# Fitting a nanobody to the strands of a DUF4783 protein

The target is a DUF4783 domain-containing protein from a Crocinitomicaceae bacterium, and the sequence used here may be one domain of it.

Target: MKFLFTLFFIFPLFLKSDFPYEKIKQAFELNDSKKIALMCKDKVLINIMGKENVYSQSQANLVLKDFFKRKPGSSFKFFFKGQDTVKKTKQLPDGSFAIGNYKSKNSEFRVTIHLKKMSNEFKIESLIIELS

Starting nanobody: QVQLVESGGGLVQAGGSLRLSCAASGFTFRKSIVWWYRQAPGKEREWVAAIRVKPDIPWYADSVKGRFTISRDNAKNTVYLQMNSLKPEDTAVYYCNVFRFLKPDSYAQYWGQGTQVTVSA

In silico complex, binder last:
């Protein structure tokens, strides 16, 4: 308990309340399509280089696995994290738009992710991957 | 000089409709995301609708799904928010925000001055 209050300046905001930015970053860095798919809603809009569909989680895993097979990489950085609600209070917003840069050899991809609050967690509602 | 000008706000009765416009000058909407936000007096600013440009993908807040439609007109360099079945709860200043992608991993962000929407019972 006291460790959590020592981390009050850091940990409570860090651990349990938040959008899964670090998990998403790590999943892209590891080309972990299954981890990304498990963070998706039951139906997720995925657009990869202009090809758009609404997928189940299992289908999202397959299409992302194919993307990582064709475009392997180990570098991902968010350069924008926006909130669906701009809050002046400590309350967390209902969603986030986040945009990152994924690097694969000679190609760079802009990854746009819309996260939505779902009961007790944040899920990916849409994922757009486009050549930068 | 980049400018965003919102227009189309006004007073309307509940159940009515308004169309807001966000006109850009000094850049094109290509390679951008356009948001509509709103802020009622004493409340936090909240996102209402967004459109990702090329490919054109719209998103809506749950409170407005089925009532509001975001669209754009390339020729006029303008994004629209069609607001139908308006409720008093929709009363707010509506702001256009543009997120313009810059290569490779950077952006510029611009805000309009806002337009008032008032929905009376």
């Amino acid at each position: 308990m006291k460790f959590l209050f020592t981390l009050f300046f850091i940990f409570p905001l860090f651990l349990k309340s938040d959008f899964p930015y670090e998990k998403i970053k790590q999943a892209f860095e590891l080309n972990d399509s299954k981890k990304i798919a498990l963070m998706c809603k039951d139906k997720v809009l995925i657009n990869i280089m202009g090809k758009e569909n609404v997928y189940s989680q299992s289908q999202a895993n397959l299409v992302l696995k194919d993307f990582f097979k064709r475009k392997p990489g180990s570098s991902f950085k968010f350069f924008f994290k926006g909130q669906d609600t701009v809050k002046k209070t400590k309350q967390l917003p209902d969603g986030s738009f986040a945009i990152g840069n994924y690097k694969s050899k000679n190609s760079e991809f802009r990854v746009t992710i819309h996260l939505k609050k779902m009961s007790n967690e944040f899920k990916i509602e849409s994922l757009i991957i486009e050549l930068s | 000089q980049v400018q965003l000008v919102e227009s189309g706000g006004g007073l309307v009765q509940a159940g009515g409709s308004l169309r807001l416009s966000c006109a850009a000058s000094g850049f094109t909407f290509r390679k951008s995301i356009v948001w509509w936000y709103r802020q009622a007096p004493g409340k936090e600013r909240e996102w209402v609708a967004a459109i990702r440009v090329k490919p054109d993908i719209p998103w809506y807040a749950d409170s407005v799904k089925g009532r509001f439609t975001i669209s754009r007109d390339n020729a006029k360099n303008t994004v629209y928010l069609q607001m139908n079945s308006l409720k008093p709860e929709d009363t707010a200043v509506y702001y256009c925000n543009v997120f313009r992608f810059l290569k490779p991993d950077s952006y510029a962000q611009y805000w309009g001055q806002g337009t008032q929407v008032t929905v009376s019972a």

The site lies mostly on the target's β-strands. It offers hydrophobic side chains, including F79, F80, F97, I99 and I128, alongside charged ones such as R110, K116 and E130. The nanobody meets it with all three binding loops (CDR1, CDR2 and CDR3) and part of its framework. Numbering runs sequentially along each chain and follows no antibody scheme.

Every structure and every effect on binding described here is predicted by computer, with nothing measured. Each trial alters the template, meaning the best design so far, and is compared with it.

## The aromatic contacts

Trial 1 makes the change W59L in CDR2, where the tryptophan rests against the target's F97, H114, S126 and I128 and hydrogen-bonds to S126. The variant comes out behind in the prediction. It cannot be placed reliably on the target, so its contacts are unknown. Leucine is probably too small to span that surface, and its side chain cannot form a hydrogen bond.

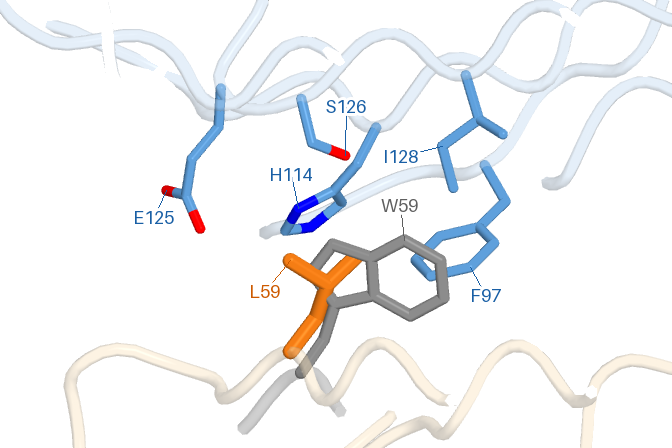
W59L beside target F97, H114, E125, S126 and I128, with the old side chain in gray, the new one in orange and the target's residues in blue. Throughout, dashed lines are the polar contacts of just the one model drawn; only those that persist from model to model count as bonds in the text.

Trial 2 pairs F101Y with D105I in CDR3. The binder's F101 lies against target I99 and R110, while its D105 touches target F79 and N101. The pair is inferior by the score, and no dependable pose emerges. An added hydroxyl might sit poorly beside target I99, but this trial alone cannot separate the two changes.

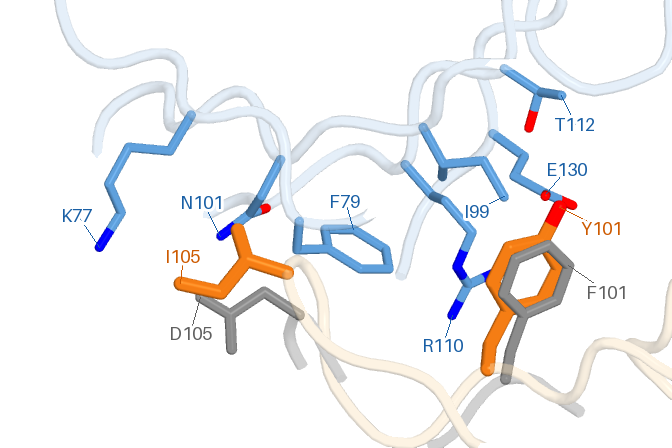
F101Y and D105I, overlaid on the earlier design's pose, with target K77, F79, I99, N101, R110, T112 and E130.

Trial 3 tries Y107W, at a CDR3 tyrosine that leans on the target's F79 and F80. The result is far inferior by the score. The model finds no convincing arrangement of the complex, so it is only a guess that the larger ring fails to fit against the two phenylalanines.

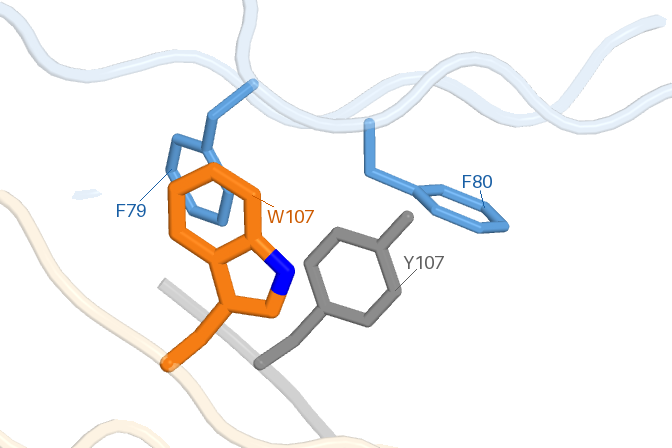
Y107W with target F79 and F80.

In trial 4, W35Y replaces a CDR1 tryptophan that touches target F80 and F97. The prediction is about level, and the template keeps W35. The tyrosine holds on to F97 only. Elsewhere, the binder's W47 gains target D94 and G95 and its P55 gains I128, while its W59 loses I128 and its F99 loses I99. These gains and losses may roughly cancel.

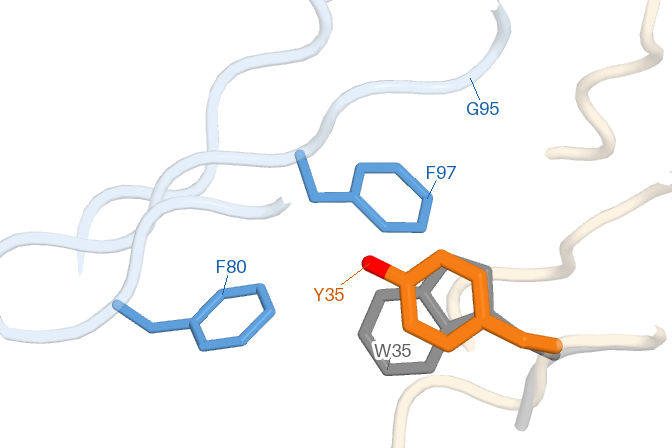
W35Y with target F80, G95 and F97.

## Around the target's R110 and F79

Trial 5 introduces R52Y in CDR2. The arginine touches target I128 and forms a salt bridge with E130, but it also sits near the target's R110, another positive charge. The variant comes out ahead in the prediction and becomes the template. The tyrosine hydrogen-bonds to both R110 and E130 and lies against target T112, I128 and E130. A neutral, polar ring likely suits this spot because it can engage both charges while repelling neither.

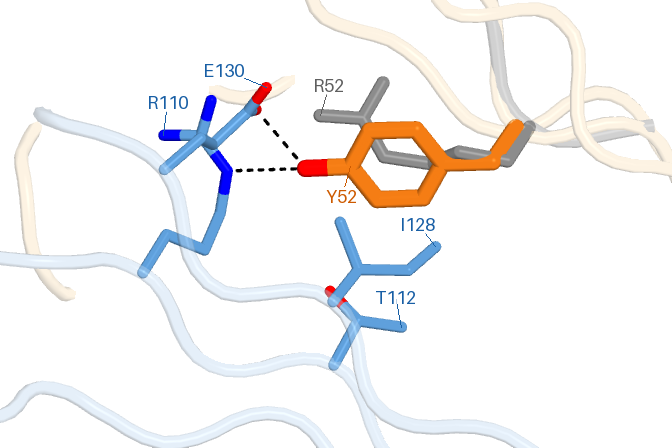
R52Y with target R110, T112, I128 and E130.

Trial 6 makes F101R, replacing the CDR3 ring that covers target I99 and R110. This falls far behind in the prediction, with no trustworthy pose. A plausible reason is that it gives up hydrophobic contact and brings a positive charge next to R110.

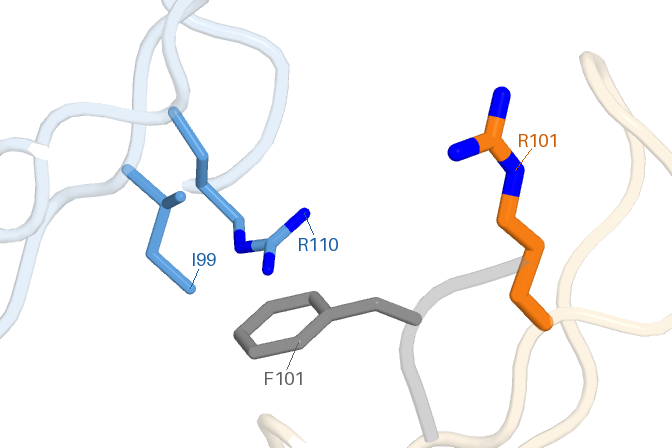
F101R, overlaid on the earlier design's pose, with target I99 and R110.

Trial 7 tests D105P, where the binder's aspartate meets target F79 and N101. The score hardly moves, and the template stays. Proline touches only F79, and the binder's neighboring P104 trades its backbone hydrogen bond to N101 for a packing contact. The aspartate's charge appears to matter little.

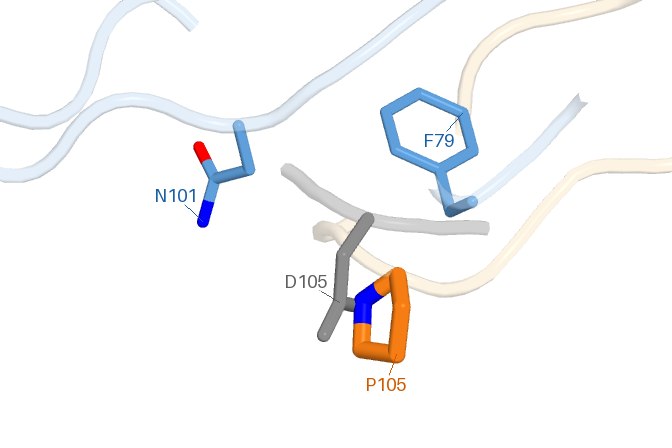
D105P with target F79 and N101.

Trial 8 brings Y52E to the CDR2 tyrosine that links target R110 and E130 and covers T112 and I128. The variant is inferior by the score. The glutamate forms a salt bridge with R110 and a hydrogen bond to T112, and the binder's F101 picks up target F79, but the tyrosine's packing is gone. Both charges have now done less well than tyrosine here, perhaps because each attracts one member of the R110 and E130 pair while repelling the other.

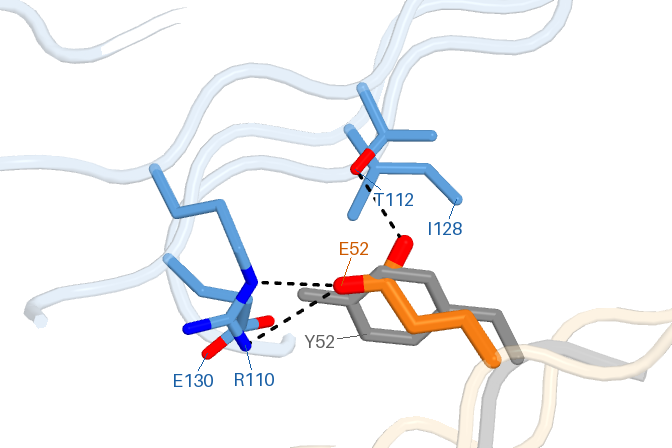
Y52E with target R110, T112, I128 and E130.

In trial 9, Y107R replaces the CDR3 ring resting on target F79 and F80. It comes out far behind in the prediction. Arginine touches F79 and hydrogen-bonds to its backbone but misses F80, and the binder's P104 loses its backbone bond to target N101. Together with Y107W, this suggests a need for a ring of about tyrosine's size and shape.

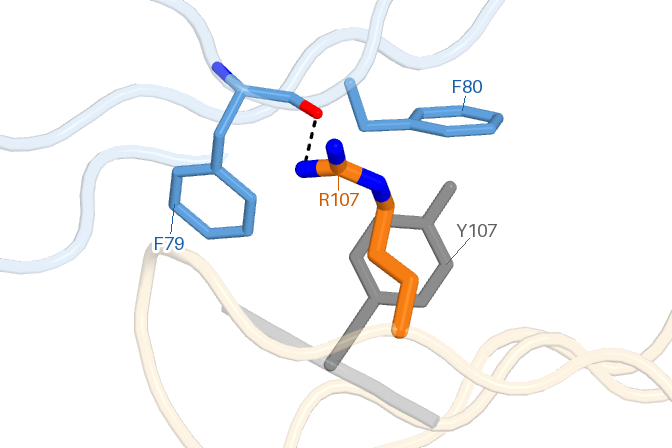
Y107R with target F79 and F80.

Trial 10 takes D105I on its own, again replacing the aspartate beside target F79 and N101. It roughly ties with the template and is not kept. Isoleucine touches both residues, though the backbone bond from binder P104 to N101 disappears. This tolerance points to F101Y as the likelier problem in trial 2, although the template has changed since then.

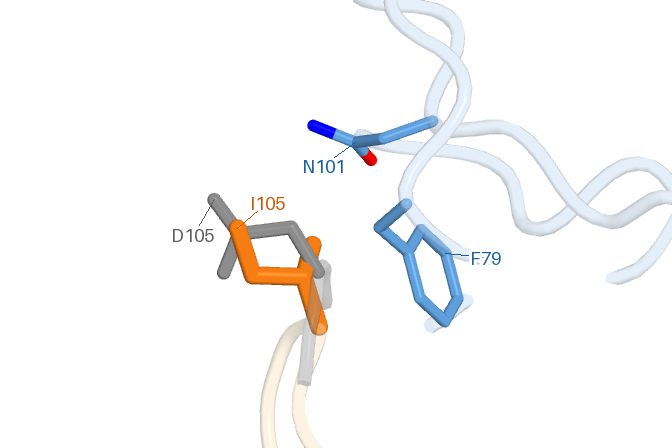
D105I with target F79 and N101.

## The CDR2 and CDR3 loops near the target's C-terminal end

Trial 11 combines P104G and S106D in CDR3. The proline makes its backbone hydrogen bond to target N101 and touches E108 and S132, while the serine only grazes target F79. The prediction is essentially unchanged, and so is the template. Neither new residue keeps a consistent contact, but the binder's D105 gains a hydrogen bond to N101, which may compensate.

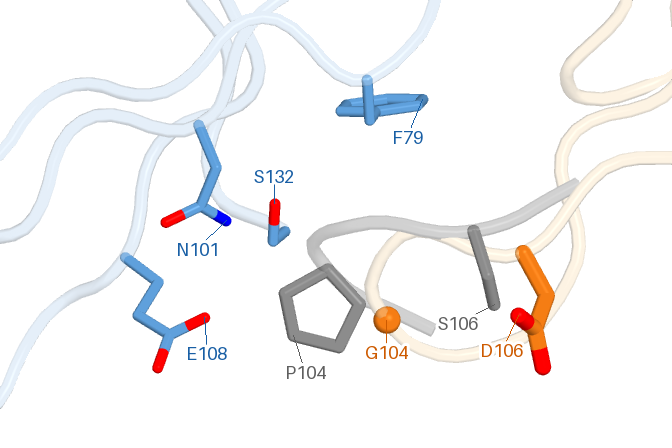
P104G and S106D with target F79, N101, E108 and S132.

Trial 12 makes P55L, at a CDR2 proline that just brushes the target's N47 and E52. The variant is superior by the score and is carried forward. Leucine reaches target I128 and the binder's K54 gains a salt bridge with target E130, although its Y52 loses contact with T112. The benefit could come from the new hydrophobic contact, or from a loop that settles differently without proline's constraint.

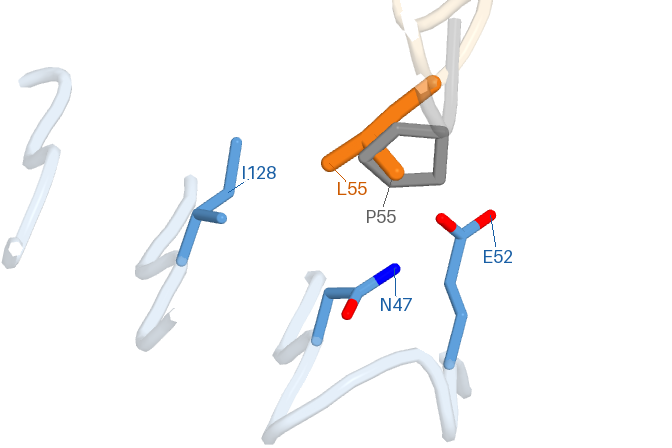
P55L with target N47, E52 and I128.

Trial 13 tries F101M at the phenylalanine over target I99 and R110. It comes out behind in the prediction. Methionine keeps R110 but loses I99, and the binder's D105 slips away from target N101. Being hydrophobic is apparently not enough here, as a flexible chain seems to cover the patch less well than a flat ring.

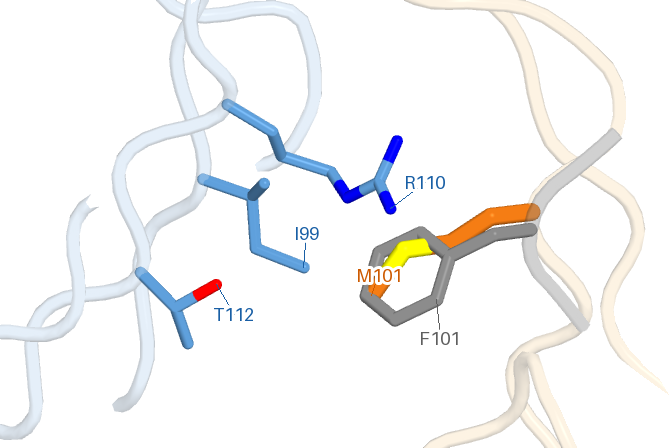
F101M with target I99, R110 and T112.

In trial 14, K54R replaces the CDR2 lysine that pairs with target E130. This comes out ahead in the prediction and joins the template. Arginine keeps the salt bridge, while the binder's Y52 regains target T112 and its L55 loses I128. Arginine's broad charged group may meet the glutamate at a better angle, but the contacts do not clearly explain the gain.

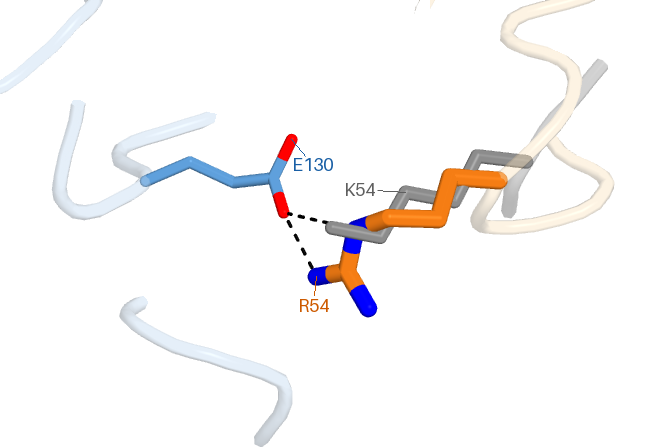
K54R with target E130.

Trial 15 tests P104G alone, removing the proline that bonds to target N101 and touches E108 and S132. The two designs are about even by the score, so proline stays. Glycine makes no lasting contact, and the binder's D105 again hydrogen-bonds to N101. The loop seems to have interchangeable ways of holding that residue.

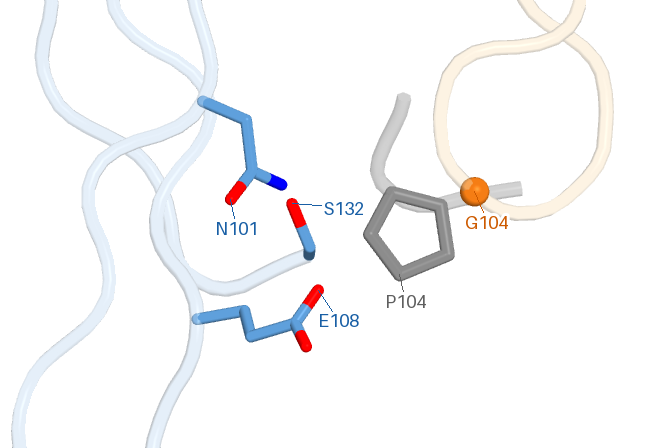
P104G with target N101, E108 and S132.

## The base of CDR3 and the target's F80

Trial 16 makes F99Q, where the binder's phenylalanine sits against target F80 and I99. The variant is far inferior by the score. Glutamine still touches F80 but loses I99, and placing a polar amide against this hydrophobic surface is probably costly.

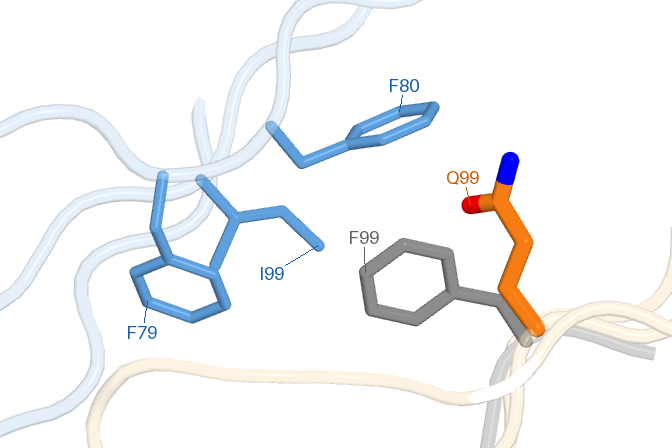
F99Q with target F79, F80 and I99.

Trial 17 combines F99L and Q109M in CDR3. The phenylalanine contacts target F80 and I99, while the glutamine scarcely reaches F80. The pair is superior by the score and becomes the template. Leucine preserves both contacts, and methionine settles against F80. More hydrophobic cover for F80 is a likely reason, though neither change can be credited separately.

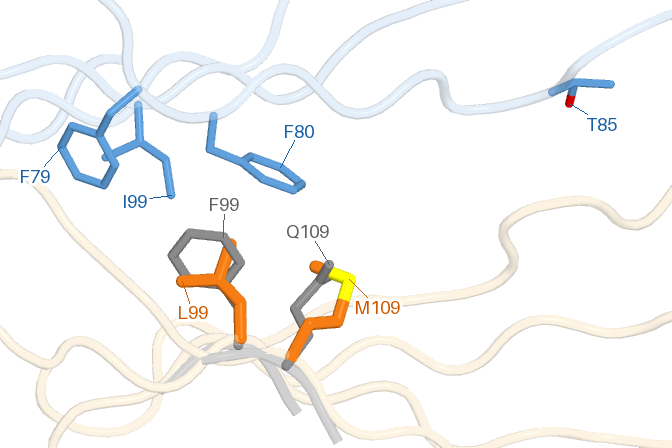
F99L and Q109M with target F79, F80, T85 and I99.

## The whole interface

The best design carries R52Y, K54R, P55L, F99L and Q109M. It comes out far ahead of the starting nanobody in the prediction, and its interface is modelled with confidence.

Final nanobody: QVQLVESGGGLVQAGGSLRLSCAASGFTFRKSIVWWYRQAPGKEREWVAAIYVRLDIPWYADSVKGRFTISRDNAKNTVYLQMNSLKPEDTAVYYCNVLRFLKPDSYAMYWGQGTQVTVSA

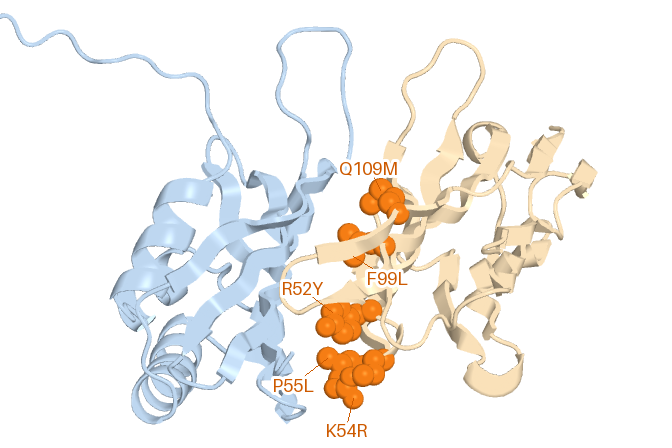
The final complex, with the target in pale blue, the binder in pale orange and the side chains that differ from the start as orange spheres.

The predictions favor a binder that covers the target's hydrophobic strands with closely fitting side chains. The binder's W59 spans target F97, H114, S126 and I128, with its W35 and W47 also meeting F97. Position 101 does best as phenylalanine over target I99 and R110, and position 107 as tyrosine against target F79 and F80. Position 99 appears to need a hydrophobic residue reaching both F80 and I99 on the target, and leucine serves well alongside methionine at 109.

Near the target's R110 and E130, the predictions favor a neutral, hydrogen-bonding tyrosine at binder position 52, arginine at 54 to pair with E130, and leucine over proline at 55. Binder positions 104 to 106 tolerate the changes tried, as does 35 with tyrosine. The changes to avoid, by these predictions, are a charge of either sign at 52, leucine at 59, a polar amide at 99, arginine, methionine and probably tyrosine at 101, and tryptophan or arginine at 107.